Engineer: An arginine on a helix, among glutamates and leucines, marks this site on a bacterial MGMT family protein.

The target is: MSKLEKKGPAADKGRVVGPGFNKRVYALVQKIPRGSVATYGDIAAALGEAKVARHVGWALAALQKAADNELYNGESVPWHRVVNARGTISVGGNPLRPPEQALRLREEGVEVSAQNKLQLDKYRLRNIST

The starting nanobody is: QVQLQESGGGLVQPGGSLRLSCSASGSISSMIYLGWYRQALGKQRELVANILSDGITNYIDSVKGRFTISRDNAKNMVYLQMNSLKPEDTAVYFCNAVSPRRGNPGLVDRYWGQGTQVTVSS

Co-folded model of the target and the binder:
Amino acid sequence: MSKLEKKGPAADKGRVVGPGFNKRVYALVQKIPRGSVATYGDIAAALGEAKVARHVGWALAALQKAADNELYNGESVPWHRVVNARGTISVGGNPLRPPEQALRLREEGVEVSAQNKLQLDKYRLRNIST
Amino acid sequence: QVQLQESGGGLVQPGGSLRLSCSASGSISSMIYLGWYRQALGKQRELVANILSDGITNYIDSVKGRFTISRDNAKNMVYLQMNSLKPEDTAVYFCNAVSPRRGNPGLVDRYWGQGTQVTVSS
Repeated sequence: MSKLEKKGPAADKGRVVGPGFNKRVYALVQKIPRGSVATYGDIAAALGEAKVARHVGWALAALQKAADNELYNGESVPWHRVVNARGTISVGGNPLRPPEQALRLREEGVEVSAQNKLQLDKYRLRNIST
Repeated sequence: QVQLQESGGGLVQPGGSLRLSCSASGSISSMIYLGWYRQALGKQRELVANILSDGITNYIDSVKGRFTISRDNAKNMVYLQMNSLKPEDTAVYFCNAVSPRRGNPGLVDRYWGQGTQVTVSS
């Protein structure tokens, strides 16, 4: 890809955001093993553009409304293994999510402080790729 | 280490009420999370209500206003008062408690009860 053609938000032939973006996020997040984490930026970069970390967050938030019979839902995608660049659990609009994220991580052997912070250098997945 | 036992399930008509109880074999005052979950036939287990370490309670939308979670630390009991029951509330209900892990409070131990059946039948 020497030069990218632009259409839509990124206006780029190789742009990450567009049809199927959420499914690509979910498939990539499913590769994060138990006991490891990635940042939203890590997922975005692995998808080809680090600038779309916010869109990764929106894709993972959309899992809250996925039906049980959908291939990608809040149980099949380990959304809890994705944290922000500071190693903290992001606060969203759903008060049920942050406590559940912390509990799932701690059950998997990821230490999470009372301030919802973890040591990224200890748990961060080094390679995440398609 | 901590054992949880639910009781109070049963058969009830739509619009009826049940009170679920969860007895813990140890102190619940140190628990950082208490919750009720349910699993309907052919469905995944879902959270219904919880109590966080700061005492805040949360509910899923489908039960808000009808169900109330509470705790009695002195008796080591967790309760779920279920009012205005609907057929879609039919499920096995599980009590859940979480404590900081001894020796490593950055980790937790989660405990489950065996479940109690609630059936709402017209």

Analyst: Every structure and outcome here is a model's best guess, not a measurement. The binder's CDR3 meets that arginine, target R106, while binder Y33, L52 and N58 cover target L103, P99 and L96, respectively.

Engineer: What about changing the binder's V to P at position 98, G to R at 106, V to Y at 108 and R to E at 110?

Analyst: The valines touch target L103 and R106, the glycine hydrogen-bonds to R106 and V112, and the arginine pairs with E100 and E107. Predicted affinity is lower. No reliable pose emerges, possibly because the new glutamate faces acids.

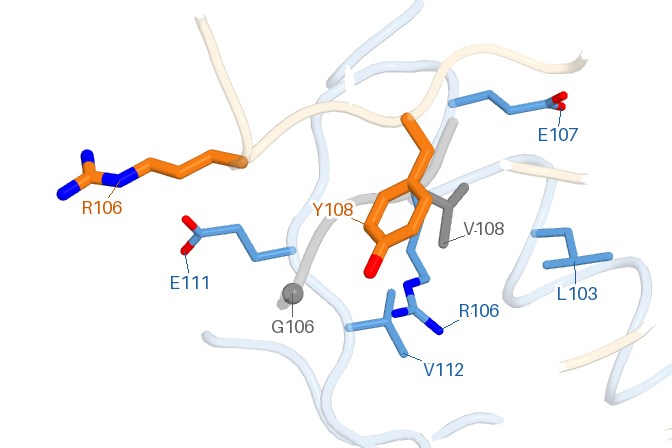
G to R at 106 and V to Y at 108 appear near target R106 and E107, with old side chains gray, new ones orange and target residues blue. Here and below, any dashes link polar atoms that lie close in one sampled model; the text follows the consensus of the predictions, so the two can differ.

Engineer: And G to A at position 106 with R to Q at 110?

Analyst: The same hydrogen bonds and salt bridges are involved. This scores below the start, with placement uncertain. Losing the positive charge may contribute.

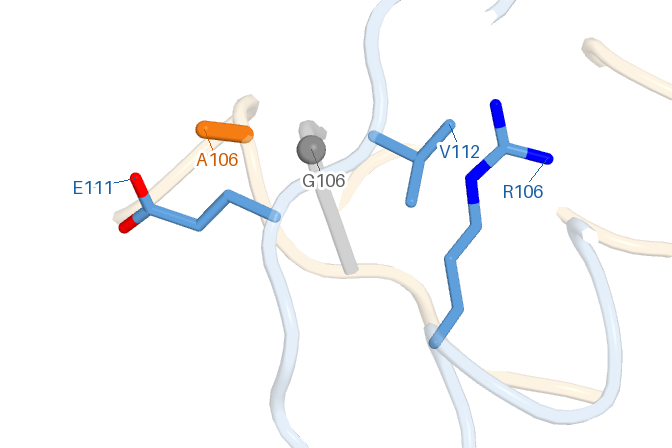
G to A at 106 appears beside target R106, E111 and V112.

Engineer: G to N at position 106 with L to G at 107?

Analyst: Beside that glycine, the leucine lies against target G109, V110 and E111. The variant is predicted to bind far more tightly and becomes the working design. Binder N106 keeps the backbone bond to target R106 and touches E111. Framework G42 gains a hydrogen bond to target D68, and framework Q44 to L63 and Q64, while binder N104 and P105 lose theirs. Relocating the flexible glycine may let the nanobody settle differently, though neither substitution is isolated.

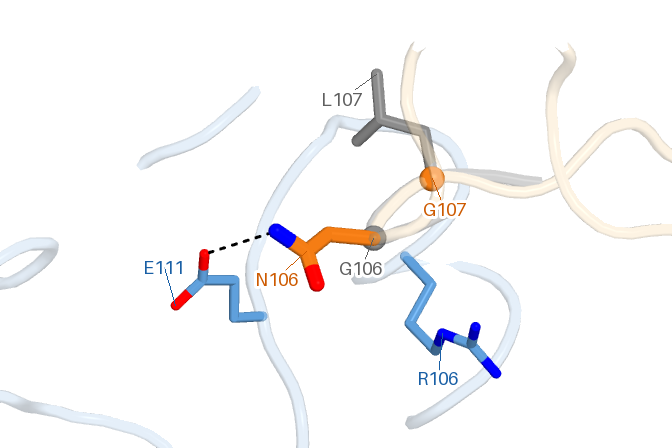
Target R106 and E111 accompany G to N at 106 and L to G at 107.

Engineer: How about I to N at position 32, Y to D at 59, P to L at 105 and N to E at 106?

Analyst: The isoleucine and proline graze target R106, the tyrosine grazes L96, and the asparagine contacts R106 and E111. Predicted affinity is much lower. No pose is convincing; the glutamate might repel target E111.

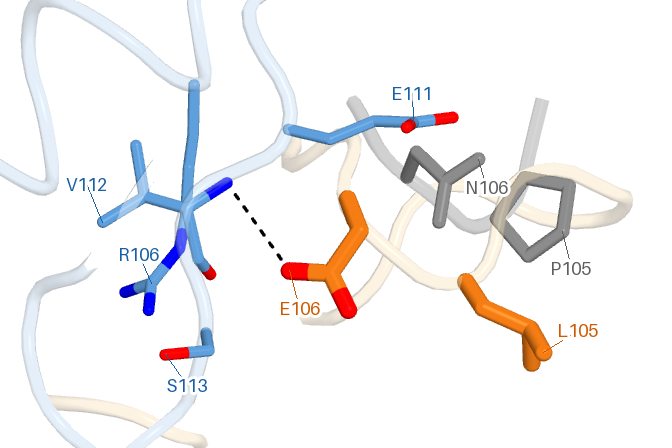
N to E at 106 and P to L at 105 appear near target R106 and E111.

Engineer: Y to G at position 33 and N to T at 106?

Analyst: The tyrosine covers target L103, and the asparagine meets R106 and E111. By the model, binding is far less likely. Placement is unresolved, perhaps because glycine leaves the leucine uncovered.

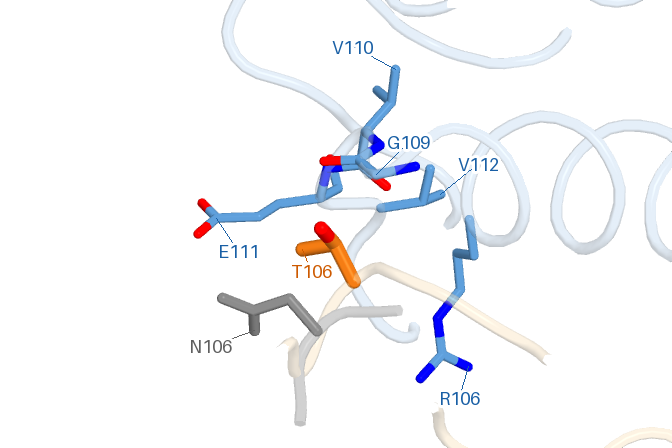
N to T at 106 is shown with target R106 and E111.

Engineer: What of V to L at position 108 and R to K at 110?

Analyst: The valine rests on target R106 and E107, while the arginine bridges E100 and E107 and touches L103. This step scores far below the working design, without a dependable pose. Charge and hydrophobic character are preserved, so shape or reach probably matters.

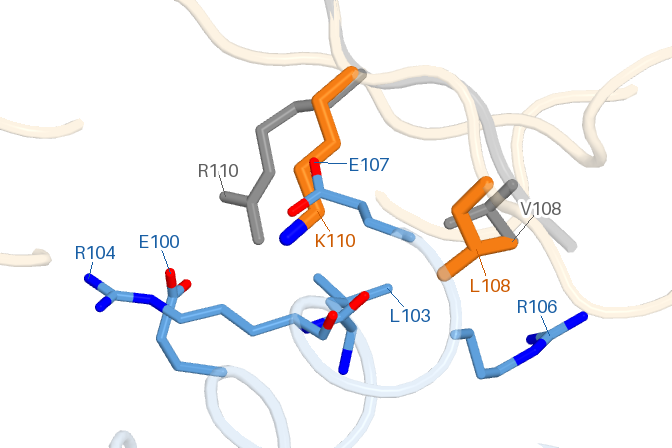
V to L at 108 and R to K at 110 face target E100, R106 and E107.

Engineer: Y to R at position 33, N to D at 50, Y to I at 59 and V to I at 108?

Analyst: Binder Y33 covers target L103, binder N50 and Y59 skim L96, and the valine meets R106 and E107. Much weaker binding is predicted, with no clear pose. New charges may suit those leucines poorly.

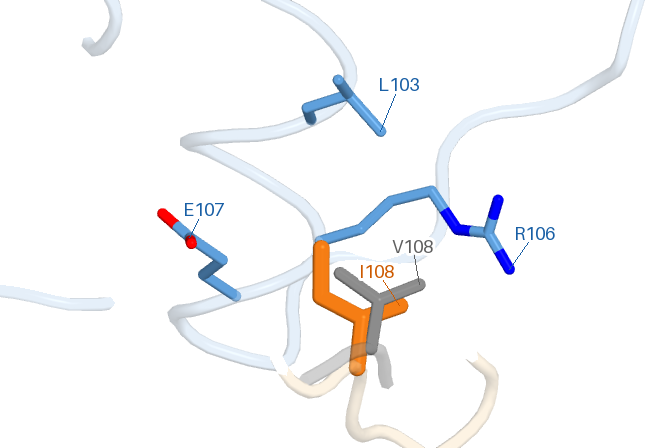
V to I at 108 sits by target L103, R106 and E107.

Engineer: And N to G at position 50 with G to D at 107?

Analyst: The originals only brush target L96 and R106, respectively. Predicted affinity is far lower. Docking is uncertain; aspartate may restrict a turn that glycine allows.

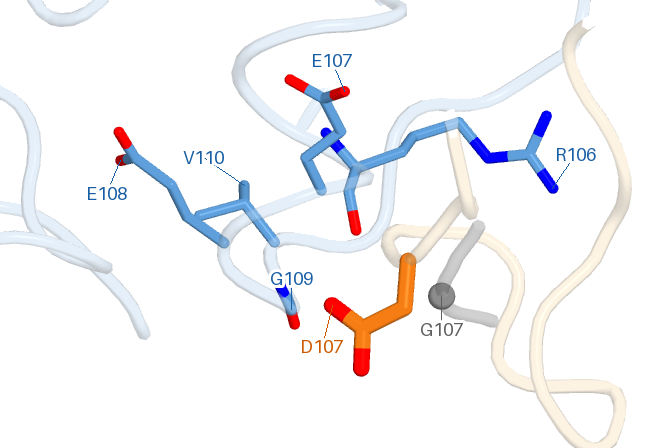
G to D at 107 appears alongside target R106 through V110.

Engineer: I to L at position 32, N to S at 58, R to D at 101 and G to R at 107?

Analyst: The isoleucine and glycine graze target R106, and the asparagine touches L96. The arginine bonds to target E107's backbone, near the like-charged R34. The variant scores far below the working design. Binder R107 reaches target G109, but the other new residues hold no steady contact, presumably a poor trade.

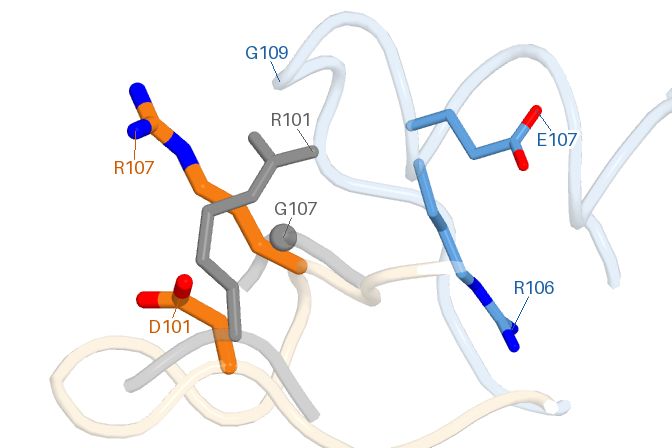
G to R at 107 and R to D at 101 appear with target R106, E107 and G109.

Engineer: What about Y to V at position 33 and Y to R at 59?

Analyst: These rings touch target L103 and, faintly, L96. The model makes binding much less likely and settles on no pose. Valine may be too short to cover L103.

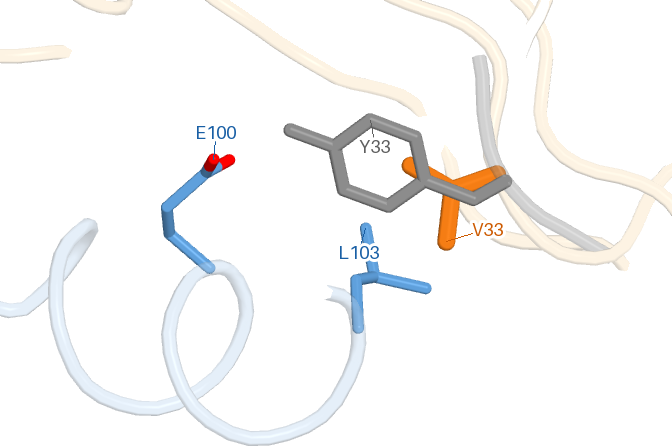
Target E100 and L103 accompany Y to V at 33.

Engineer: Y to L at position 33, L to H at 52, R to P at 101 and G to Y at 107?

Analyst: In order, the originals cover target L103, skim P99, bond to E107 and skim R106. Predicted affinity is much lower. With no trustworthy pose, contacts cannot identify the cause.

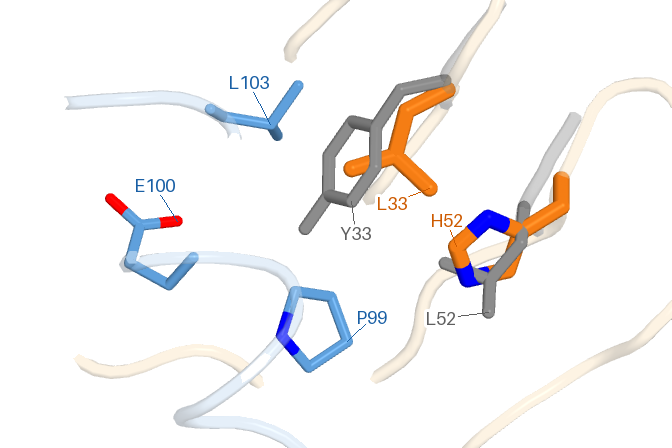
L to H at 52 and Y to L at 33 lie near target P99 and L103.

Engineer: Y to I at position 33, Y to T at 59, N to Q at 106 and G to D at 107?

Analyst: The tyrosines meet target L103 and, lightly, L96; the CDR3 pair sits at R106 and E111. This is predicted to bind far more weakly. Its placement is doubtful, possibly reflecting lost aromatic packing or loop flexibility.

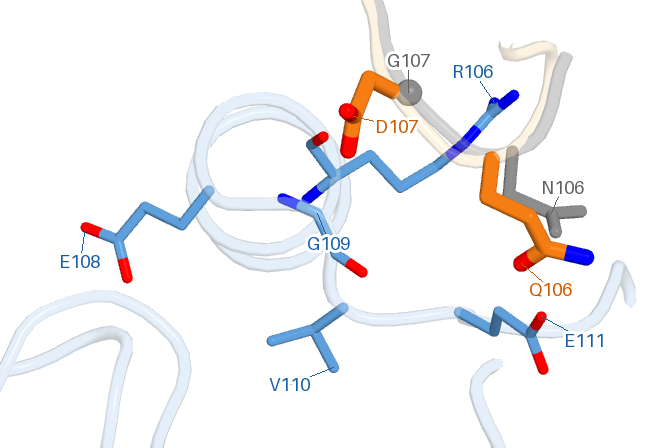
N to Q at 106 and G to D at 107 appear by target R106 and E111.

Engineer: How about Y to W at position 33 with R to N at 110?

Analyst: Both originals touch target L103, and the arginine pairs with E100 and E107. This step scores below the working design. The nanobody docks differently, its W33 against target Q30 and K31 and its N110 bonded to S129. The salt bridges may help select the original site.

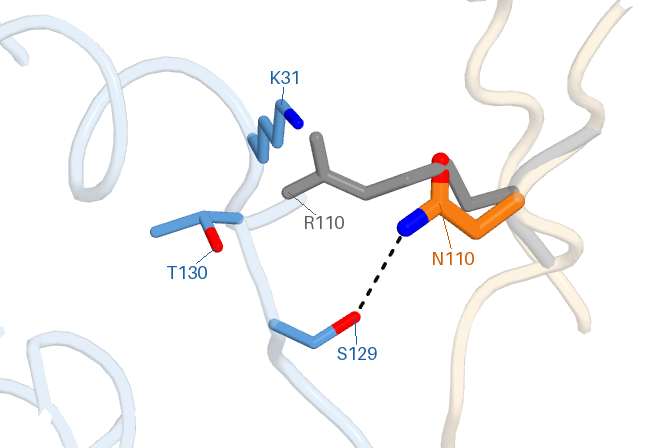
R to N at 110 is shown with target K31, S129 and T130.

Engineer: Y to F at position 59 and R to Q at 101?

Analyst: The tyrosine grazes target L96, and the arginine bonds to E107's backbone. Binding is far less likely by the model, with no firm pose. These modest contacts do not explain so large a drop.

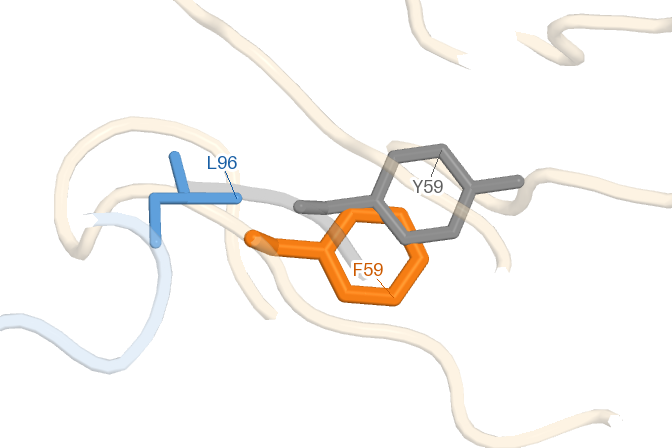
Y to F at 59 appears beside target L96.

Engineer: N to H at position 50, D to G at 54, P to D at 100 and R to K at 101?

Analyst: The asparagine skims target L96, the aspartate and proline lack steady contacts, and the arginine bonds to E107 near R34. Predicted affinity is higher, and all four enter the working design. Binder H50 lies against target L96 and P99, and binder D100 forms a salt bridge with target R106. Binder G54 and K101 hold no steady contact. Elsewhere, binder N58 gains target P95, and the backbones of binder P105 and G107 bond to target R106. Fuller packing and charge pairing plausibly help, but the credit cannot be divided.

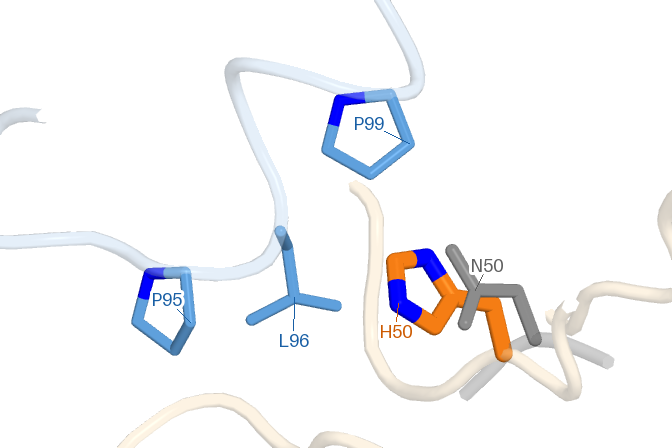
N to H at 50 sits by target P95, L96 and P99.

Engineer: H to F at position 50, N to L at 106, V to F at 108 and R to L at 110?

Analyst: The histidine covers target L96 and P99; the others engage E100, L103, R106, E107 and E111. Much weaker binding is predicted, without a credible pose. Hydrophobic side chains probably cannot replace the polar bonds to those glutamates.

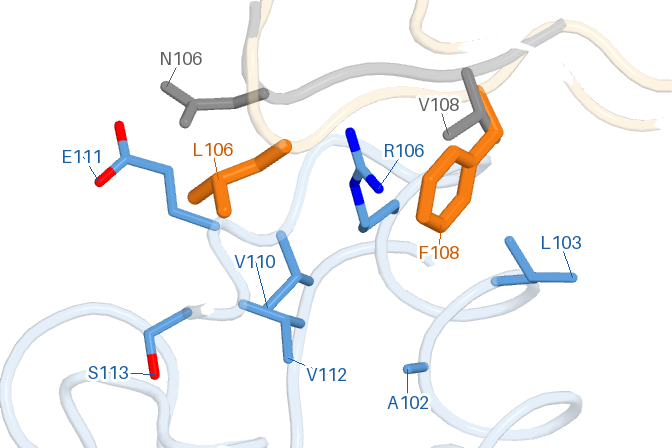
N to L at 106 and V to F at 108 appear near target L103, R106 and E111.

Engineer: Y to L at position 59, P to Y at 105, N to R at 106 and R to K at 110?

Analyst: The tyrosine grazes target L96, the proline bonds to R106, the asparagine to R106 and E111, and the arginine bridges E100 and E107. This scores far below the working design. Binder Y105 gains target V112 through A114, but the new arginine approaches positive target K122, and the lysine pairs only with E107. Framework Y37 and G42 lose their bonds to target E100 and D68. Those costs may outweigh the added packing.

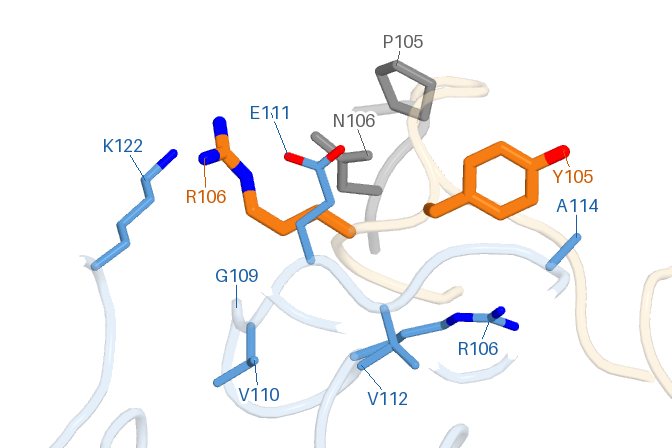
N to R at 106 and P to Y at 105 appear with target E111, V112 and K122.

Engineer: Which design comes out best?

Analyst: The one carrying H50, G54, D100, K101, N106 and G107, which is predicted to bind far more tightly than the start, with a confidently modelled interface.

Its sequence is: QVQLQESGGGLVQPGGSLRLSCSASGSISSMIYLGWYRQALGKQRELVAHILSGGITNYIDSVKGRFTISRDNAKNMVYLQMNSLKPEDTAVYFCNAVSDKRGNPNGVDRYWGQGTQVTVSS

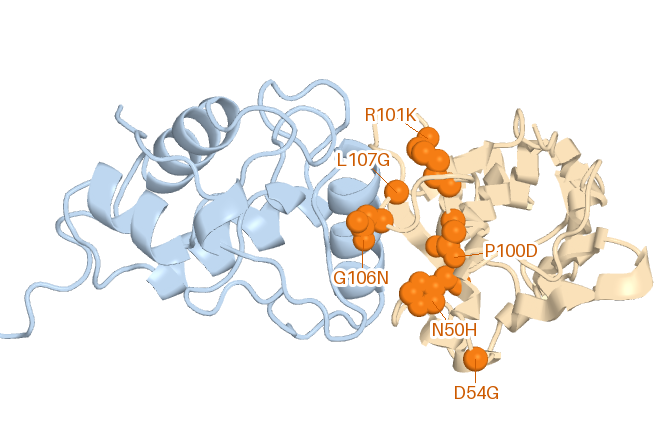
The final complex shows the target pale blue, the binder pale orange and side chains changed from the start as orange spheres.

Engineer: So what does this target want from a binder?

Analyst: The predictions favor surrounding target R106 with an acid at binder position 100, a valine at 108 and backbone hydrogen bonds from P105, N106 and G107. They favor arginine at binder 110, reaching both target E100 and E107, and asparagine at binder 106 for target E111. Binder Y33 and V98 cover target L103, while binder L47, H50, L52, N58 and I60 supply uncharged packing around target P95, L96 and P99. Framework Y37, G42 and Q44 add hydrogen bonds.

Substitutions always come in groups here, so individual preferences remain inferences. Still, the predictions argue against replacing binder Y33 or R110, enlarging V108, or disturbing the asparagine and glycine at 106 and 107, even with chemically similar residues.